# Redesigning a minibinder for an MmcQ-like protein from Siphonobacter

Target sequence: MAVRYDTVRSLALEYPHVTEGLAYGTPSLHLGRKLLGRLQEDGQTLAIKLNPEERETYLEQAPDTFFLTDHYRNHPVILVDLTLVRLEDVELLLEKAWRFLASARQVKAYGQRVGKQ

Starting binder: MELEALRNLSDAEIERGLAEVIREIVEVFRGDHDPARIQELQREILALAAGSSGKERFYELMRRVYRREAERYAGEPELMEWVADQVFL

Structure prediction before any mutation:
């Protein structure tokens, strides 16, 4: 069960226009100029962009793994405990994060690359 | 000069510092988006947090200043989303 940040980075970098940088001294992932996610200072918590409407399901169904603090409540993100998360959930969250940030043109181009329109 | 006195900033001093940093982050967006400059400005935010009376109060001041600065840039939602990412996330 557990996912290393190195795995998150490798998966994220496979998406079009995704790069790695630094935010507050820890690794961050970007779609162009937009922040997709960042590793927190504990090296084990990932903050990742997520449509707030979809966030509630994660918080209800797996609150040990997916959570939020007061600091983040007004931002379109969810916190993920990488020591508890399943790989398939990370893969899904990265897809959702990318689609949340991508332009309609980027989404269309991505669908053509992977055979989905 | 006491180290404790240098760490203890008033709420007004923190709000002024945060407003200055946010305005500088705006200028990075409008310029070359230099990531080294953003990291430098984020270190200034951390220094202001260290001078505050506590994390909860600092976050409240940060939210207050961000809302006030965001009004200056009404009509530029991409800019303010980007700024929020640098400041809060």
């Amino acid at each position: 069960m557990a996912v290393r940040y190195d795995t998150v980075r490798s998966l994220a970098l496979e998406y079009p226009h995704v790069t790695e940088g630094l935010a507050y001294g820890t690794p961050s992932l970007h779609l162009g100029r937009k922040l997709l996610g960042r590793l927190q200072e504990d090296g084990q918590t990932l903050a990742i962009k997520l449509n707030p409407e979809e966030r509630e399901t994660y918080l209800e169904q797996a609150p040990d793994t997916f959570f939020l603090t007061d600091h983040y409540r007004n931002h379109p993100v969810i916190l993920v405990d990488l020591t508890l998360v399943r790989l398939e959930d990370v893969e899904l969250l990265l897809e959702k994060a990318w689609r949340f940030l991508a332009s309609a043109r980027q989404v269309k181009a991505y669908g053509q690359r992977v055979g989905k329109q | 000069m006491e180290l404790e006195a240098l760490r203890n900033l008033s709420d007004a001093e923190i709000e002024r510092g945060l407003a200055e940093v946010i305005r500088e982050i705006v200028e990075v967006f409008r310029g070359d988006h230099d990531p080294a400059r953003i990291q430098e400005l984020q270190r200034e935010i951390l220094a202001l947090a260290a001078g505050s009376s506590g994390k909860e109060r600092f976050y409240e001041l940060m939210r207050r200043v961000y809302r006030r600065e965001a009004e200056r840039y009404a009509g530029e939602p991409e800019l303010m989303e980007w700024v929020a990412d640098q400041v809060f996330l």

All structures and binding effects here come from prediction, not measurement.

## Design 1: H33F

The binder's loop residue H33 lay against the target's R33 and hydrogen-bonded to it. The predicted effect of H33F on binding was favorable, making this the baseline, the best design so far.

Phenylalanine kept the packing without the hydrogen bond, while the binder's F29 backbone gained a bond to R33. An aromatic face may suit arginine's flat, charged end better than histidine does.

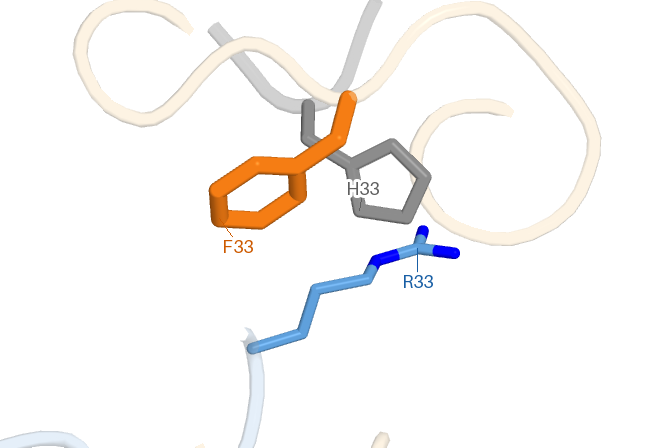
H33F beside the target's R33, with the old side chain gray, the new one orange and target residues blue. Only one of the repeated predictions is pictured each time, with dashes for its possible hydrogen bonds; the text follows the consensus of the predictions, so the two can differ.

## Design 2: F88M+L89M

In the binder's tail, F88 rested on the target's H71 and H75, and L89 on L35, Y72, H75 and V77. After F88M+L89M, modelled binding deteriorated.

M88 kept phenylalanine's partners, while M89 lost H75 and added a backbone bond to Y72. Two flexible side chains may have fitted this arrangement less snugly.

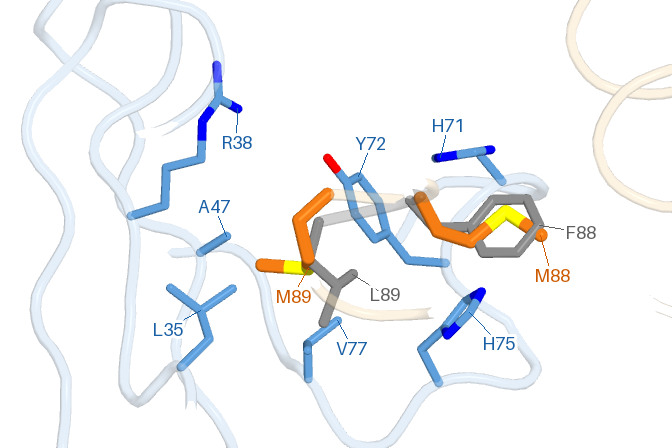
F88M+L89M among the target's L35, H71, Y72, H75 and V77.

## Design 3: Q86F

Q86, in the binder's fifth helix, only grazed the target's Y24. Incorporating Q86F was predicted to reduce affinity.

F86 reached the target's H30 and bonded to Y24 through its backbone. However, the binder's W82 gained contact with K34 while losing its hydrogen bond to the R33 backbone, so the ring may have disturbed a useful neighbor.

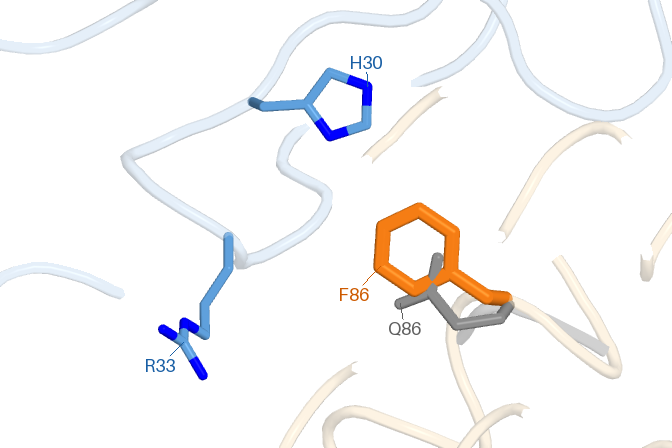
Q86F with the target's H30 and R33.

## Design 4: F88E

The binder's F88 packed against the target's H71 and H75, with a backbone bond to H71. The computed effect of F88E was strongly detrimental.

The binder could no longer be placed reliably. A charged carboxylate was probably a poor substitute for a large nonpolar surface.

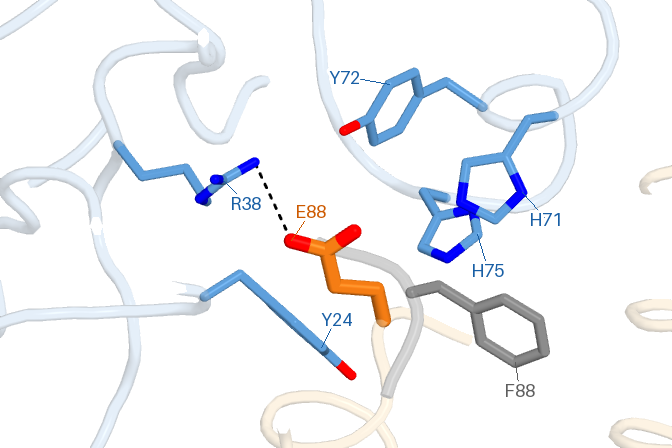
F88E near the target's H71, Y72 and H75.

## Design 5: I45D+F88Q

I45, in the binder's third helix, leaned on the target's Y24, and F88 on the two histidines. Predicted binding deteriorated sharply after I45D+F88Q.

Again, no dependable binding arrangement emerged. Both replacements made nonpolar contact residues polar, a plausible cause, though their shares could not be separated.

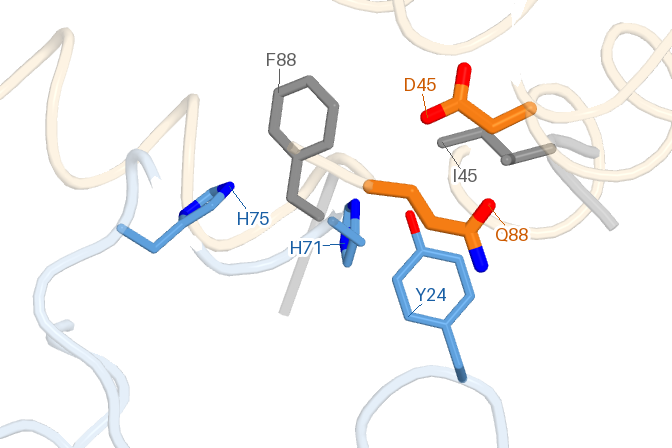
I45D+F88Q with the target's Y24, H71 and H75.

## Design 6: V87W+F88M

V87 ended the binder's fifth helix with a backbone bond to the target's Y24, next to F88 on H71 and H75. Incorporating V87W+F88M was predicted to boost affinity, and it became the baseline.

W87 only brushed Y24 and H71, but the tail rearranged. M88 took over the target's L35, Y72, H75 and V77 patch, and L89 moved onto Y24. The binder's D85 and Q86 gained hydrogen bonds, while F29 and L89 each lost one. M88 had not reached this patch in design 2, suggesting that its value depended on its neighbors.

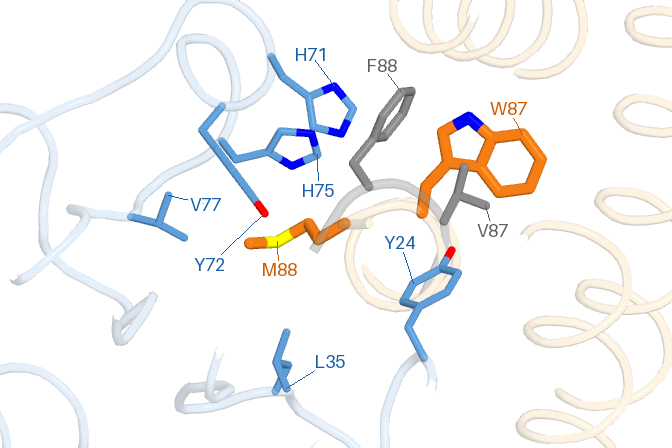
V87W+F88M with the target's Y24, L35, H71, Y72, H75 and V77.

## Design 7: F29Y+L89M

F29, in the binder's second helix, now hardly met the target's R33. L89 lay on Y24, its backbone bonded to Y72. The modelled effect of F29Y+L89M was favorable, and both were carried forward.

Y29 made no lasting target contact. M89 kept leucine's partners and added a backbone bond to the target's R38, while W87 gained one to Y24. The tail may have settled better, although neither replacement was tried alone.

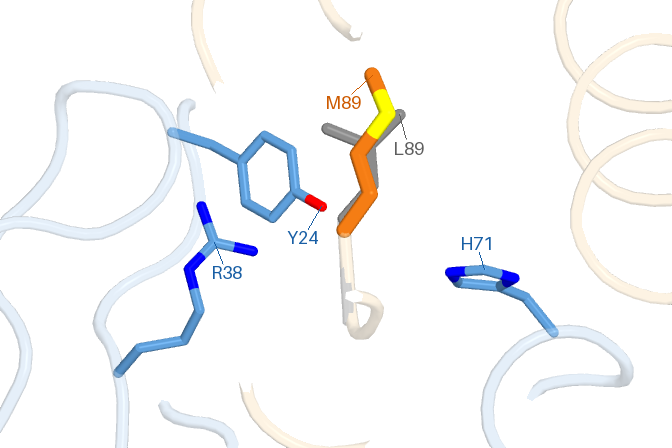
L89M with the target's Y24, R38 and H71.

## Design 8: M89Q

The binder's M89 packed on the target's Y24, with backbone bonds to R38 and Y72. After M89Q, computed binding deteriorated greatly.

Glutamine retained these contacts and added a backbone bond to H71, but M88 lost the target's L35. A polar amide was probably a poorer partner than methionine for the Y24 ring.

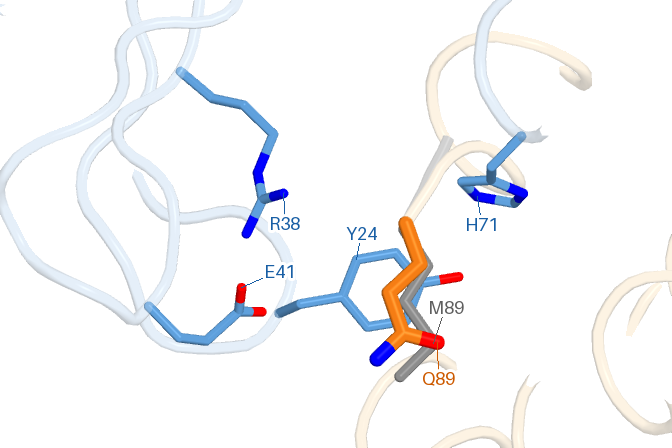
M89Q near the target's Y24, R38 and H71.

## Design 9: M88F+M89P

The binder's M88 nestled among the target's L35, R38, Y72, H75 and V77, with M89 on Y24. Incorporating M88F+M89P was predicted to reduce affinity substantially.

F88 reached only H71 and H75. P89 stayed on Y24 but lost the R38 bond, and Q86 lost its bond to Y24. A rigid ring beside a backbone-constraining proline may have prevented the earlier fit.

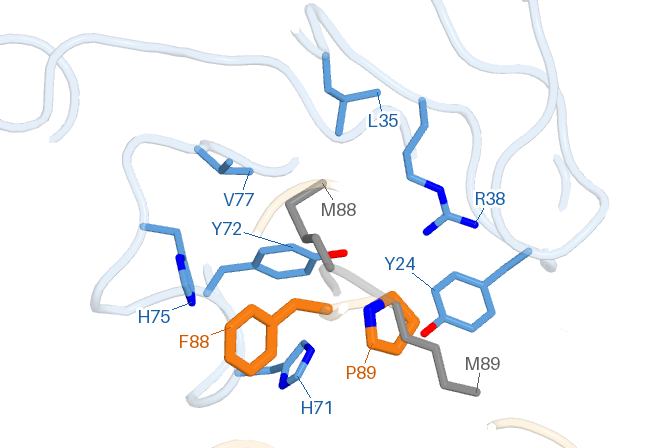
M88F+M89P with the target's Y24, L35, R38, H71, H75 and V77.

## Design 10: Y59Q+R63N

In the binder's fourth helix, Y59 rested on the target's H71, while R63 skimmed D70 and H71. The predicted effect of Y59Q+R63N was roughly neutral, so the baseline stayed.

Q59 still met H71, and N63 hydrogen-bonded to H71 and the D70 backbone. The binder's M62 and Y66 gained histidine contacts, but M88 lost L35 and W87's bond shifted from Y24 to H71. Gains and losses may have cancelled.

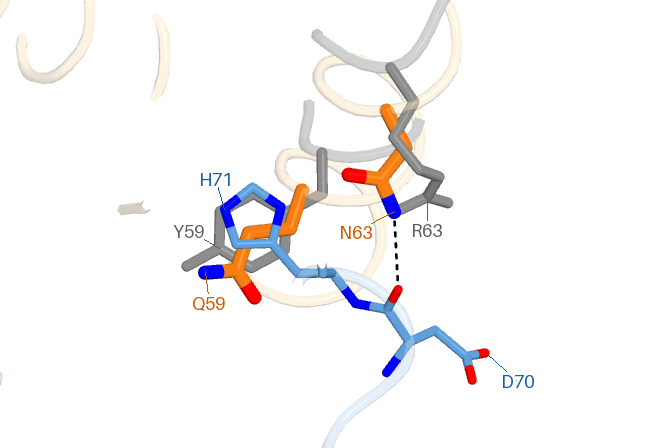
Y59Q+R63N beside the target's D70 and H71.

## Design 11: M89E

The binder's M89 covered the target's Y24 and bonded through its backbone to R38 and Y72. Modelled binding deteriorated steeply after M89E.

As with glutamine, a backbone bond to H71 appeared and M88 lost L35. The binder's Y29 also gained a bond to the target's R33. Extra hydrogen bonds apparently could not offset putting a charge against Y24.

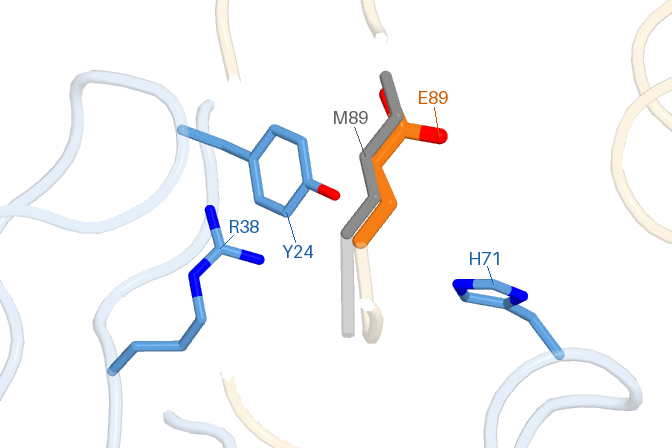
M89E near the target's Y24, R38 and H71.

## Design 12: Y59T

The binder's Y59 lay against the target's H71. Incorporating Y59T was expected to reduce affinity.

Threonine still touched H71, while M88 lost L35. That loss also occurred in the neutral design 10, so the contacts alone did not explain the result. Short, branched threonine may have covered H71 less well or suited the helix poorly.

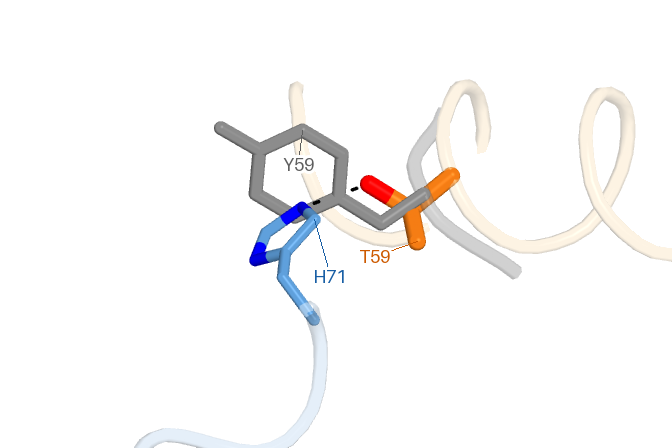
Y59T beside the target's H71.

## Design 13: F33H+M62E

The binder's F33 packed on the target's R33, while M62, in the fourth helix, had only glancing contact with Y24. The computed effect of F33H+M62E was highly detrimental.

H33 regained its hydrogen bond to R33, E62 bonded to H71, and M88 lost L35. Reversing design 1 probably contributed, but the new charge at 62 could also have mattered.

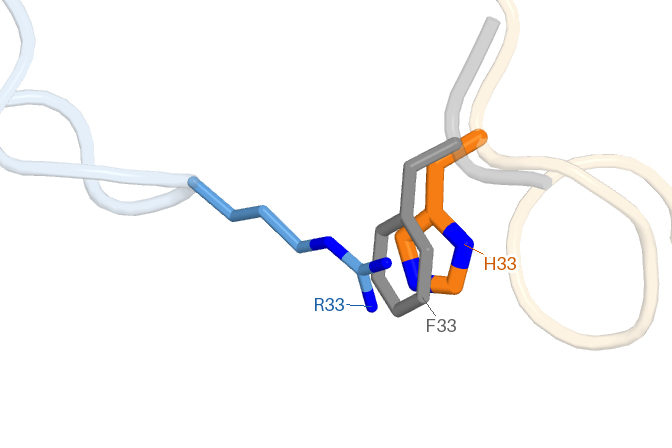
F33H against the target's R33.

## Design 14: M89K

The binder's M89 sat on the target's Y24, its backbone held by R38 and Y72. After M89K, predicted binding deteriorated markedly.

Lysine kept those contacts, adding a salt bridge to the target's E41 and a backbone bond to H71. Meanwhile, M88 shifted toward H71 and away from L35 and V77. Neutral, negative and positive polar residues had all fared poorly at 89, suggesting a need for nonpolar character.

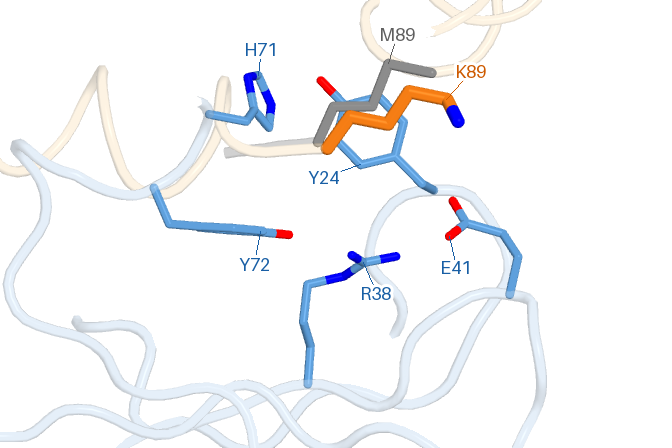
M89K with the target's Y24, R38, E41, H71 and Y72.

## Design 15: R63M+M88R

The binder's R63 made little contact with the target's D70 and H71, whereas M88 filled the patch around L35 and V77. Incorporating R63M+M88R was predicted to reduce affinity.

M63 stayed peripheral. R88 lay along H71, Y72 and H75 and bonded to the H71 backbone, while the binder's D85 gained a bond to H75. Leaving L35 and V77 behind was a likely cost, though not an isolated one.

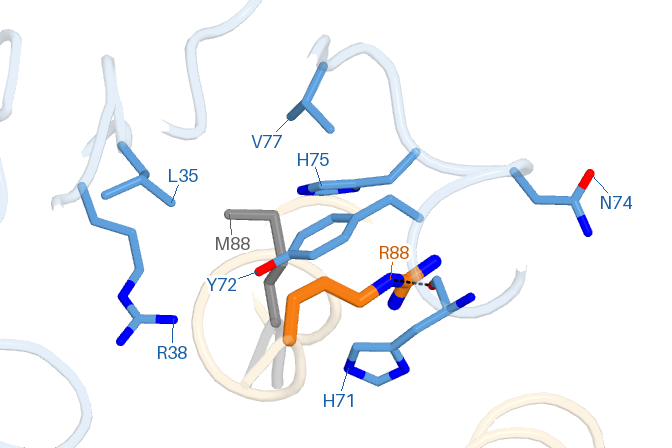
M88R with the target's L35, H71, Y72, H75 and V77.

## Design 16: F33Y+Q39L

The binder's F33 met the target's R33, and Q39, in the third helix, met L22. The modelled effect of F33Y+Q39L was detrimental.

Both replacements kept their partners, but W87 and M89 lost backbone bonds to the target's Y24 and R38, respectively. The local contacts offered no clear reason.

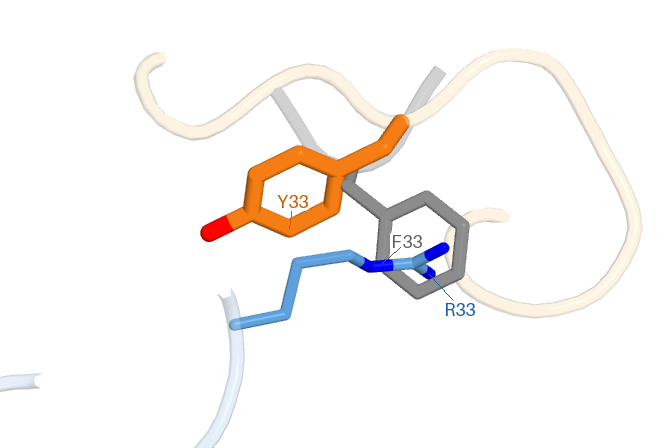
F33Y beside the target's R33.

## What the predictions favor

Design 7 was the best overall, carrying F29Y+H33F+V87W+F88M+L89M. It had a confidently modelled interface and far better predicted binding than the starting binder.

Final binder: MELEALRNLSDAEIERGLAEVIREIVEVYRGDFDPARIQELQREILALAAGSSGKERFYELMRRVYRREAERYAGEPELMEWVADQWMM

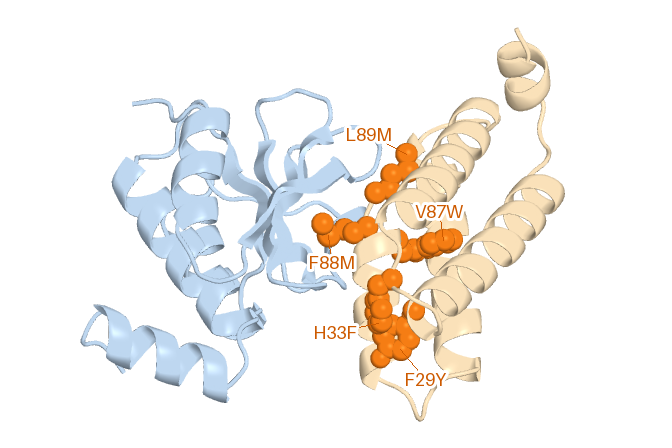
The final complex, with the target pale blue, the binder pale orange and the changed side chains as orange spheres.

The predictions favor a nonpolar binder tail: methionine at 88, alongside W87, reaching the target's L35, Y72, H75 and V77, and methionine at 89 on Y24, with backbone bonds to R38 and Y72. They also favor phenylalanine at 33 against the target's R33, and tyrosine over threonine at 59 against H71.

The rest of the interface came from the starting binder: Q39 on the target's L22, Q42, I45 and L46 around Y24, W82 on R33, and D85 in a salt bridge with K49. These positions were either untested or changed only in combination, so their preferences remain uncertain.

The predictions argue against polar or charged residues at binder positions 88 and 89, the phenylalanine–proline pair there, and phenylalanine at 86. On this target, added hydrogen bonds and even a new salt bridge did not appear to make up for poorer nonpolar packing.